# A nanobody against a Pseudomonas PemK/MazF toxin

The starting design is a 118-residue nanobody directed at a type II toxin-antitoxin system PemK/MazF family toxin from Pseudomonas. All structures and effects on binding here are estimates from computer modelling, not measurements. Numbering is sequential along each chain, not by an antibody scheme.

Target sequence: MAKRFIPLPAPGDIVWCKFPETVGTPGPKRRPCLILGVFDDDHRVRVCYGTSRKTGPEEIFSGEFVMDPQDDGFEISGLGPRTKFDLNNTFDLPFTDRWFHPHRATTLPVPPPKMGTLHPSFMQAIRKALGRE

Starting binder: QVQLVESGGGLVQAGGSLRLSCVVSGSVFKNYVMGWYRQAPGKQRELVAAIISNGLTFYVDSVKGRFTISKDNAKKTVYLQMNSLKPEDTADYFCNLLKGPFSGDEVWGQGTQVTVSS

In silico complex, binder last:
Amino acid sequence: MAKRFIPLPAPGDIVWCKFPETVGTPGPKRRPCLILGVFDDDHRVRVCYGTSRKTGPEEIFSGEFVMDPQDDGFEISGLGPRTKFDLNNTFDLPFTDRWFHPHRATTLPVPPPKMGTLHPSFMQAIRKALGRE
Amino acid sequence: QVQLVESGGGLVQAGGSLRLSCVVSGSVFKNYVMGWYRQAPGKQRELVAAIISNGLTFYVDSVKGRFTISKDNAKKTVYLQMNSLKPEDTADYFCNLLKGPFSGDEVWGQGTQVTVSS
């Protein structure tokens, strides 16, 4: 059976996720996904889709925001390339090794899927993406 | 249920200092984002500084090195220490709280006026 990752993450954490392309089935690729919410009782998290593709200025649509290597708060994200997150493309997933993958940049014996976290410098971009200017 | 009350504003000479306080009443302990915003007459409200529950901070360029945001969890208070004040810092200062970086649950204080004279 799938093994739980412990501890649960926090909203704003960035994790390696097998983001679904089909409901109920782990996706074929590991993606950086942004934790939007955490559900302690169920050991579940809400994640949104992240991609390094189609990140040019004319390719950022409603509900999306970007973390770029040139942004002051980028380093703590654990991301490598310019990455776009789609806050409207979400799933609620068990926080287990069926749906998430350990991040190799850790020295822990059972490395967690967390690669980094959201810096507060991105809050204005998030508010804009959510329509809360 | 959650309320924010700012204090510490006033009239100060350029080059002086002020410490703003924002006291939180009600239950807020996890995953919050708090910030100070300001609004000068005829201008849009703008972010000045932010702090999240894990202690990470952000400052806009115009205040970096002069302003410091901090928190005291025991007193349920967020502070804005403002040093080397300039007339351009004259504004109403507002405390803001989000119950998480992606939450729509937003709370504003009533504001405290800061006036910096030359």

The binder's CDR2 residues Ile52, Leu56 and Phe58 gather around target Pro120, at the start of a helix. In CDR3, Pro101 lies against target Pro11, Leu118 and Met123, while Phe102 occupies a hydrophobic patch including target Leu34, Leu36, Leu87 and Ile126. Binder Lys30, Lys64 and Glu106 form salt bridges with target Asp40, Asp72 and Arg127, respectively.

Each mutant is compared with its parent, the best design so far.

## CDR3 and neighbouring loops

Should P101W, D105E and E106D be adopted, the target is predicted to be held more tightly. Trp101 gives up proline's contact with target Pro11 but extends to His119, Pro120, Phe122 and Ile126. Binder Asp106 keeps the Arg127 salt bridge and adds contact with target Arg132, which Glu105 only grazes, although backbone hydrogen bonds to Arg132 are lost. The large indole plausibly buries more hydrophobic surface, but no mutation is isolated here. This mutant becomes the parent.

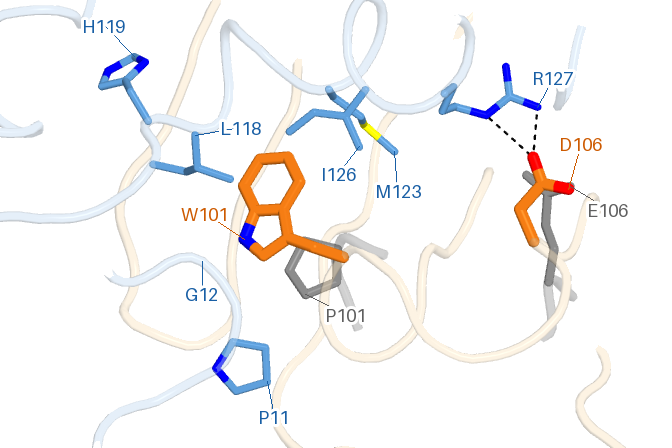
P101W and E106D near target Leu118, Met123, Ile126 and Arg127, with old side chains gray, new ones orange and target residues blue. Only one of the repeated predictions is pictured each time, with dashes for its possible hydrogen bonds; the text goes by what most predictions agree on, which may be fewer bonds.

When it comes to N31F with F102W, predicted binding gets far worse. The model cannot place this mutant reliably. In the parent, Asn31 touches target Pro11 and Phe102 fills the leucine-rich patch. Tryptophan may be too bulky there, though either mutation could be responsible.

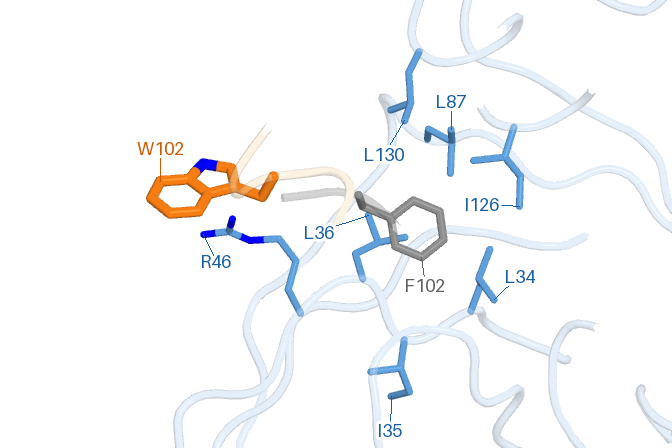
F102W overlaid on the parent's pose, among target Leu34, Leu36, Leu87 and Ile126.

What L56V with G100A produces is much weaker predicted binding. Leu56 rests on target Pro120, which the shorter valine only brushes, and Ala100 loses glycine's faint contact with target Pro11 and Leu36. Reduced reach or a stiffer CDR3 could be the cause.

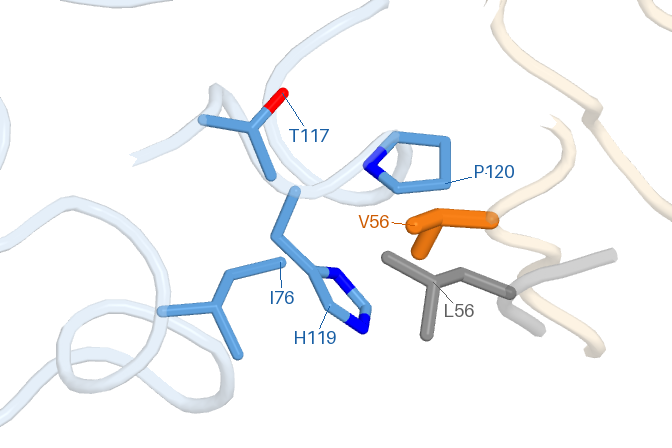
L56V beside target Ile76, His119 and Pro120.

Carrying F102L, the binder is expected to interact far more weakly than its parent. Leucine still meets target Leu36 and Leu87 but loses Leu34, Leu118 and Ile126. Hydrophobicity alone seems insufficient: the patch appears to need the span of the phenyl ring.

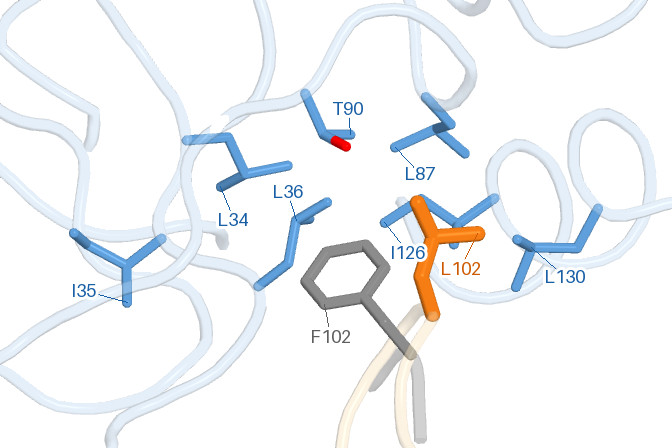
F102L among target Leu34, Leu36, Leu87 and Ile126.

Under L56R, F58Y and D106G, the modelled interaction is strongly disfavoured. No dependable pose emerges. The mutations put a charge where leucine covers target Pro120, add a hydroxyl to the ring beside target His119, and remove the salt bridge to target Arg127. Their effects cannot be separated.

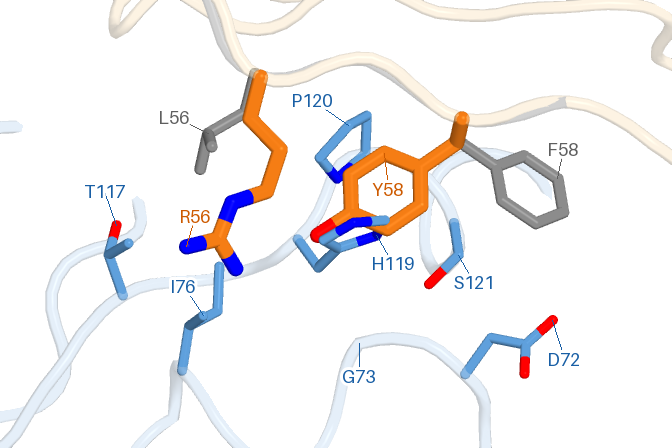
F58Y and L56R overlaid on the parent's pose, near target His119, Pro120 and Ser121.

Should L98F be adopted, the predicted hold on the target is much looser. Leu98 touches both Met123 and Arg127 on the target helix, whereas phenylalanine keeps only Arg127. Binder Trp101 also loses target His119 and Phe122, suggesting that the rigid ring disturbs the loop's seating.

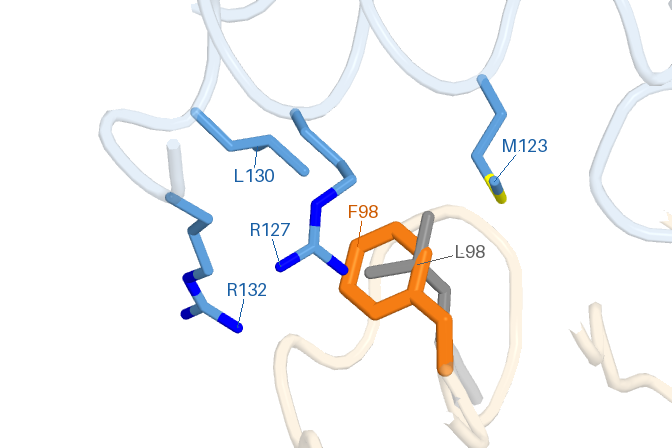
L98F beside target Met123 and Arg127.

## Around target Pro120

As for L56M with F58L, computed binding gets far worse. Met56 keeps target Pro120 and adds Ile76, while Leu58 keeps Pro120 and Ser121 but loses His119. Binder Tyr37 and Asn96 also leave target Met123. Swapping a flat ring for a branched chain may unsettle this face, though the pair does not establish that.

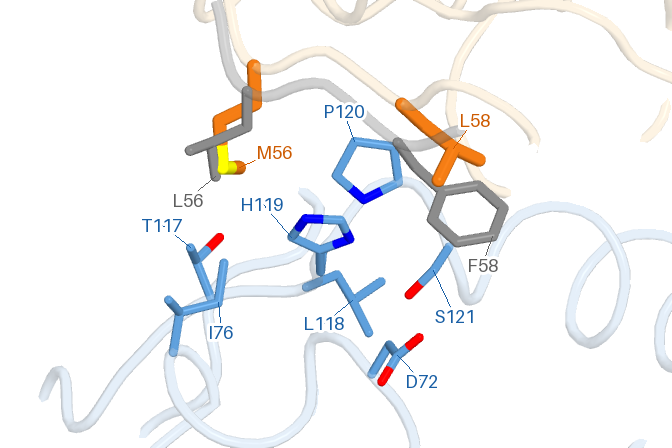
F58L and L56M near target Ile76, His119, Pro120 and Ser121.

I52D produces tighter predicted binding. Aspartate touches target Pro120 just as isoleucine does, with no new salt bridge, so its own contacts do not explain the gain. Elsewhere, binder Val33 reaches target Pro120, Leu47 makes a backbone hydrogen bond to target Gln124, and Phe102 reaches target Leu130. The smaller residue may let the surfaces settle together. This mutant is the new parent.

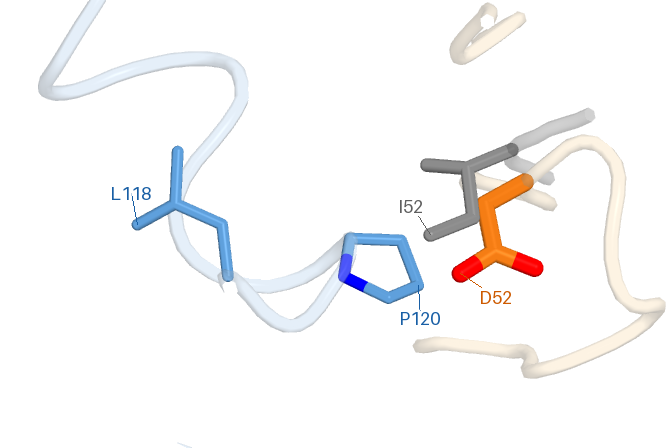
I52D beside target Leu118 and Pro120.

Carrying A50T, D52N and F58M, the binder is predicted to interact far more weakly than its parent. Its placement becomes uncertain. All three original residues touch target Pro120, so added bulk at 50, lost charge at 52 or the missing ring at 58 could each spoil the fit.

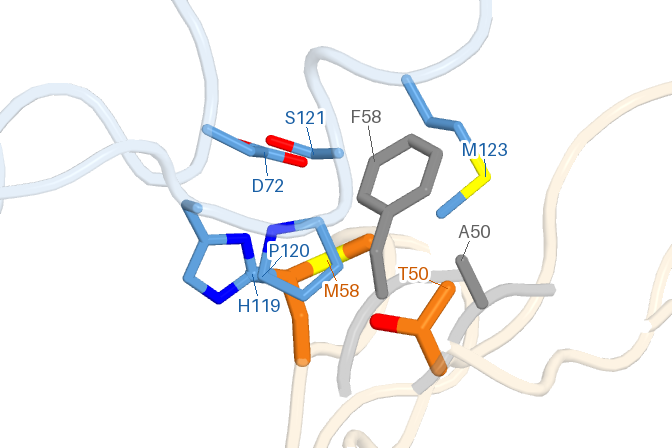
F58M and A50T around target His119, Pro120 and Ser121.

Under D52I, W101K and D106E, binding is expected to be heavily disfavoured. The model finds no trustworthy arrangement. Ile52 and Glu106 both occur in the starting design, so suspicion falls on Lys101, which puts a charge where tryptophan meets target Leu118, Phe122, Met123 and Ile126. That mutation is not tested alone.

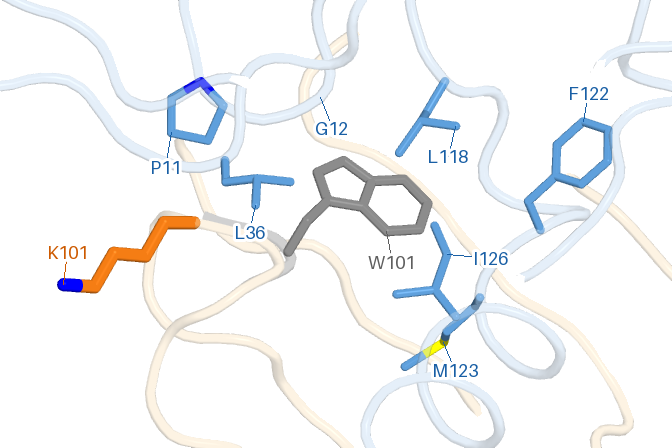
W101K overlaid on the parent's pose, near target Leu118, Phe122, Met123 and Ile126.

Should T57I and F58H be adopted, the target is predicted to be held about equally tightly. Thr57 only skims target His119, whereas Ile57 makes a backbone hydrogen bond to it. His58 loses that histidine but stays on target Pro120 and Ser121, so a smaller ring seems adequate. The parent is kept.

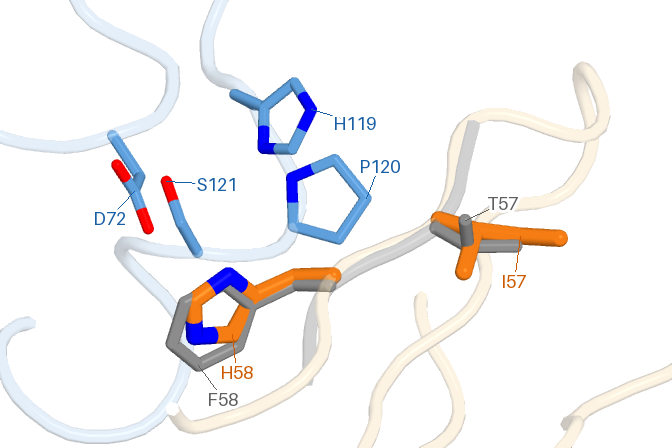
F58H and T57I near target His119, Pro120 and Ser121.

When it comes to F58L alone, modelled binding gets far worse. Like histidine, leucine retains target Pro120 and Ser121 and loses His119, so that loss cannot explain the difference. Here binder Val33 also leaves target Pro120, and Tyr37 leaves target Met123 and Gln124. A flat aromatic face against the proline may be what keeps these neighbours seated.

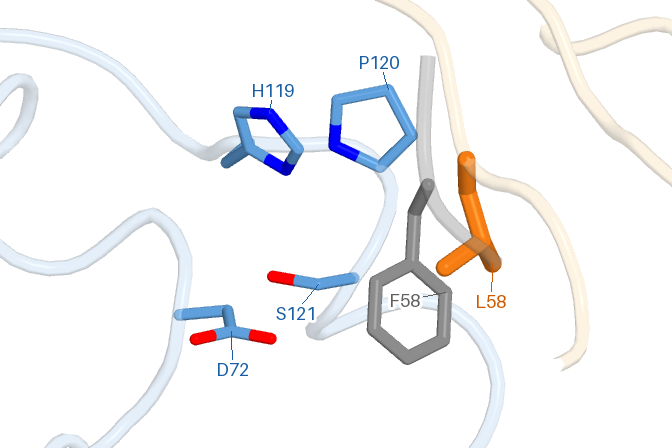
F58L beside target His119, Pro120 and Ser121.

## The rim, from target His119 to Arg132

What G104H produces is much weaker predicted binding. The backbone hydrogen bond to target Arg132 survives, while binder Phe102 trades target Leu130 for Pro11 and Gly12. These contacts hardly account for so large a drop; glycine may allow a loop shape that histidine resists.

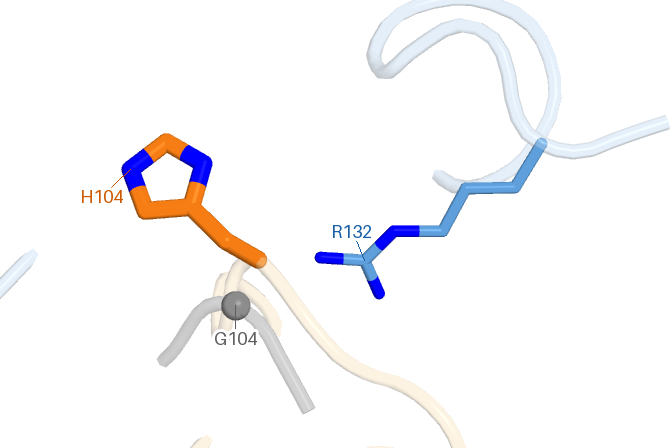
G104H beside target Arg132.

Carrying T57I alone, the binder has a predicted interaction that roughly matches the parent's. Both residues only brush target His119 and Pro120, and the hydrogen bond seen alongside F58H is absent. This side chain appears peripheral, and the parent stays.

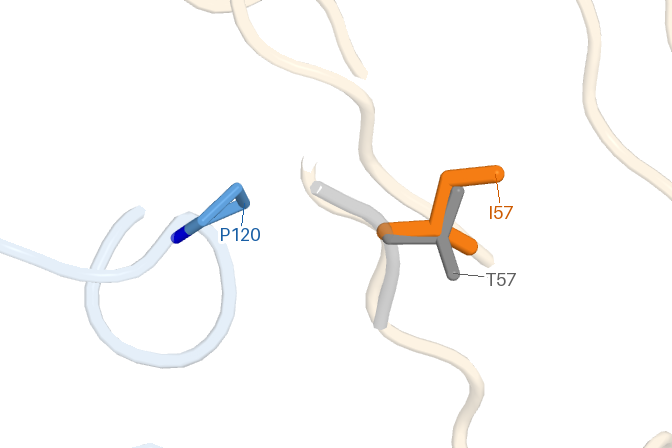
T57I near target Pro120.

Under N54T with F58H, the computed interaction is essentially unaffected. Neither residue at 54 makes lasting contact with the target, and His58 again covers target Pro120 and Ser121. This supports the inference that ring shape matters at 58. Neither mutation is retained.

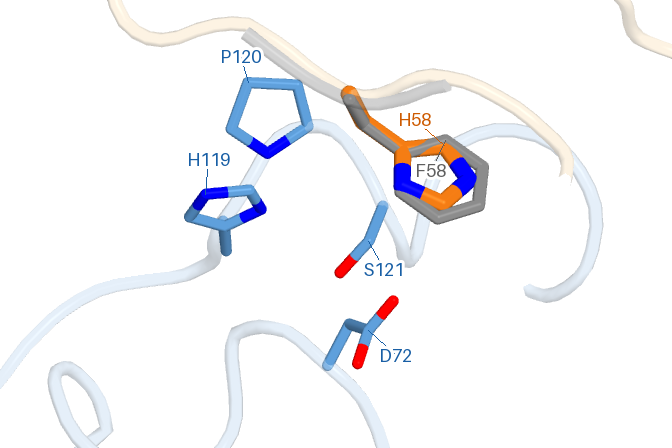
F58H beside target His119, Pro120 and Ser121.

Should L56I and D106L be adopted, the target is expected to be held far more weakly. Ile56 keeps target Pro120 but exchanges His119 for Ile76. Leu106 touches target Arg127 without the salt bridge and loses Arg132, while binder Tyr37 and Leu47 leave target Gln124. Denying the arginine a polar partner is a plausible cost, but altered branching at 56 could also contribute.

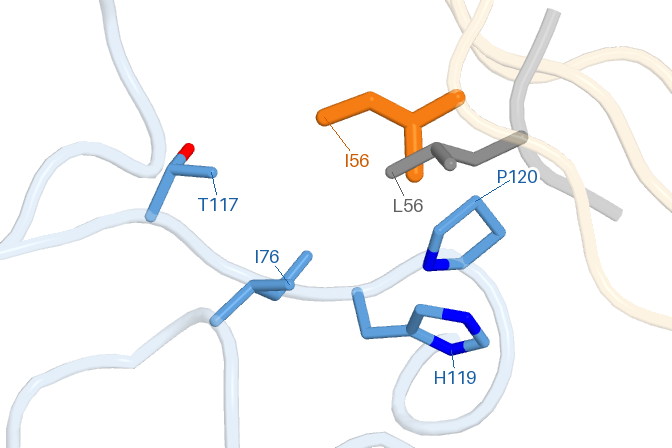
L56I near target Ile76, His119 and Pro120.

As for M34L with D106N, predicted binding gets better. Binder residue 34 only grazes target Met123 before and after. Asn106 replaces the salt bridge to target Arg127 with a hydrogen bond and stays against Arg132, so a negative charge seems dispensable here. The contacts do not show which mutation brings the gain. Both are kept.

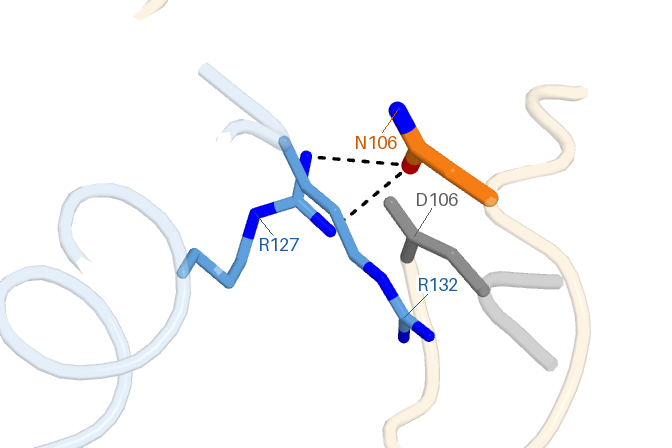
D106N beside target Arg127 and Arg132.

## The whole interface

This last mutant is the best overall, carrying M34L, I52D, P101W, D105E and E106N relative to the start. It is predicted to bind far better than the starting design, and its interface is modelled with confidence.

Final binder: QVQLVESGGGLVQAGGSLRLSCVVSGSVFKNYVLGWYRQAPGKQRELVAAIDSNGLTFYVDSVKGRFTISKDNAKKTVYLQMNSLKPEDTADYFCNLLKGWFSGENVWGQGTQVTVSS

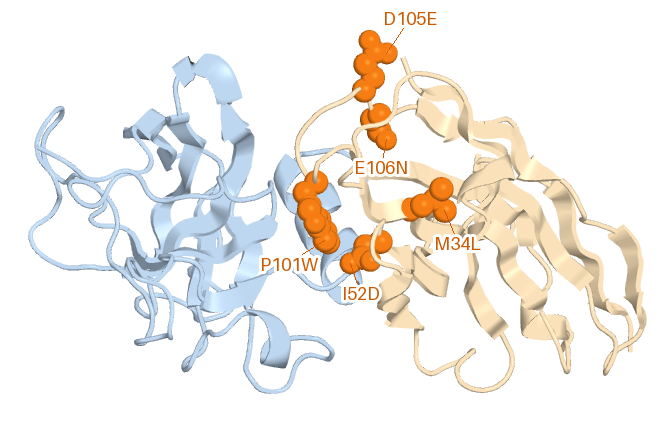
The final complex, with the target pale blue, the binder pale orange and side chains that differ from the start as orange spheres.

The predictions favour two aromatic anchors in CDR3: Trp101 along target Leu118 to Ile126, and Phe102 against target Leu34, Leu36, Leu87 and Ile126. Nearby, they prefer leucine at binder position 98, against the helix, and glycine at 104.

Around target Pro120, they favour a flat ring at binder position 58, either phenylalanine or histidine, and aspartate over isoleucine at 52. Leu56 is best retained, although its replacements all come with other mutations. Positions 54 and 57 tolerate the changes tried. Facing target Arg127, the favoured designs have a short polar side chain at 106, which need not be charged.

The clearest things to avoid, according to the model, are leucine at 58 or 102, phenylalanine at 98 and histidine at 104. Combined mutants also warn, less directly, against lysine at 101, tryptophan at 102 and a nonpolar residue at 106.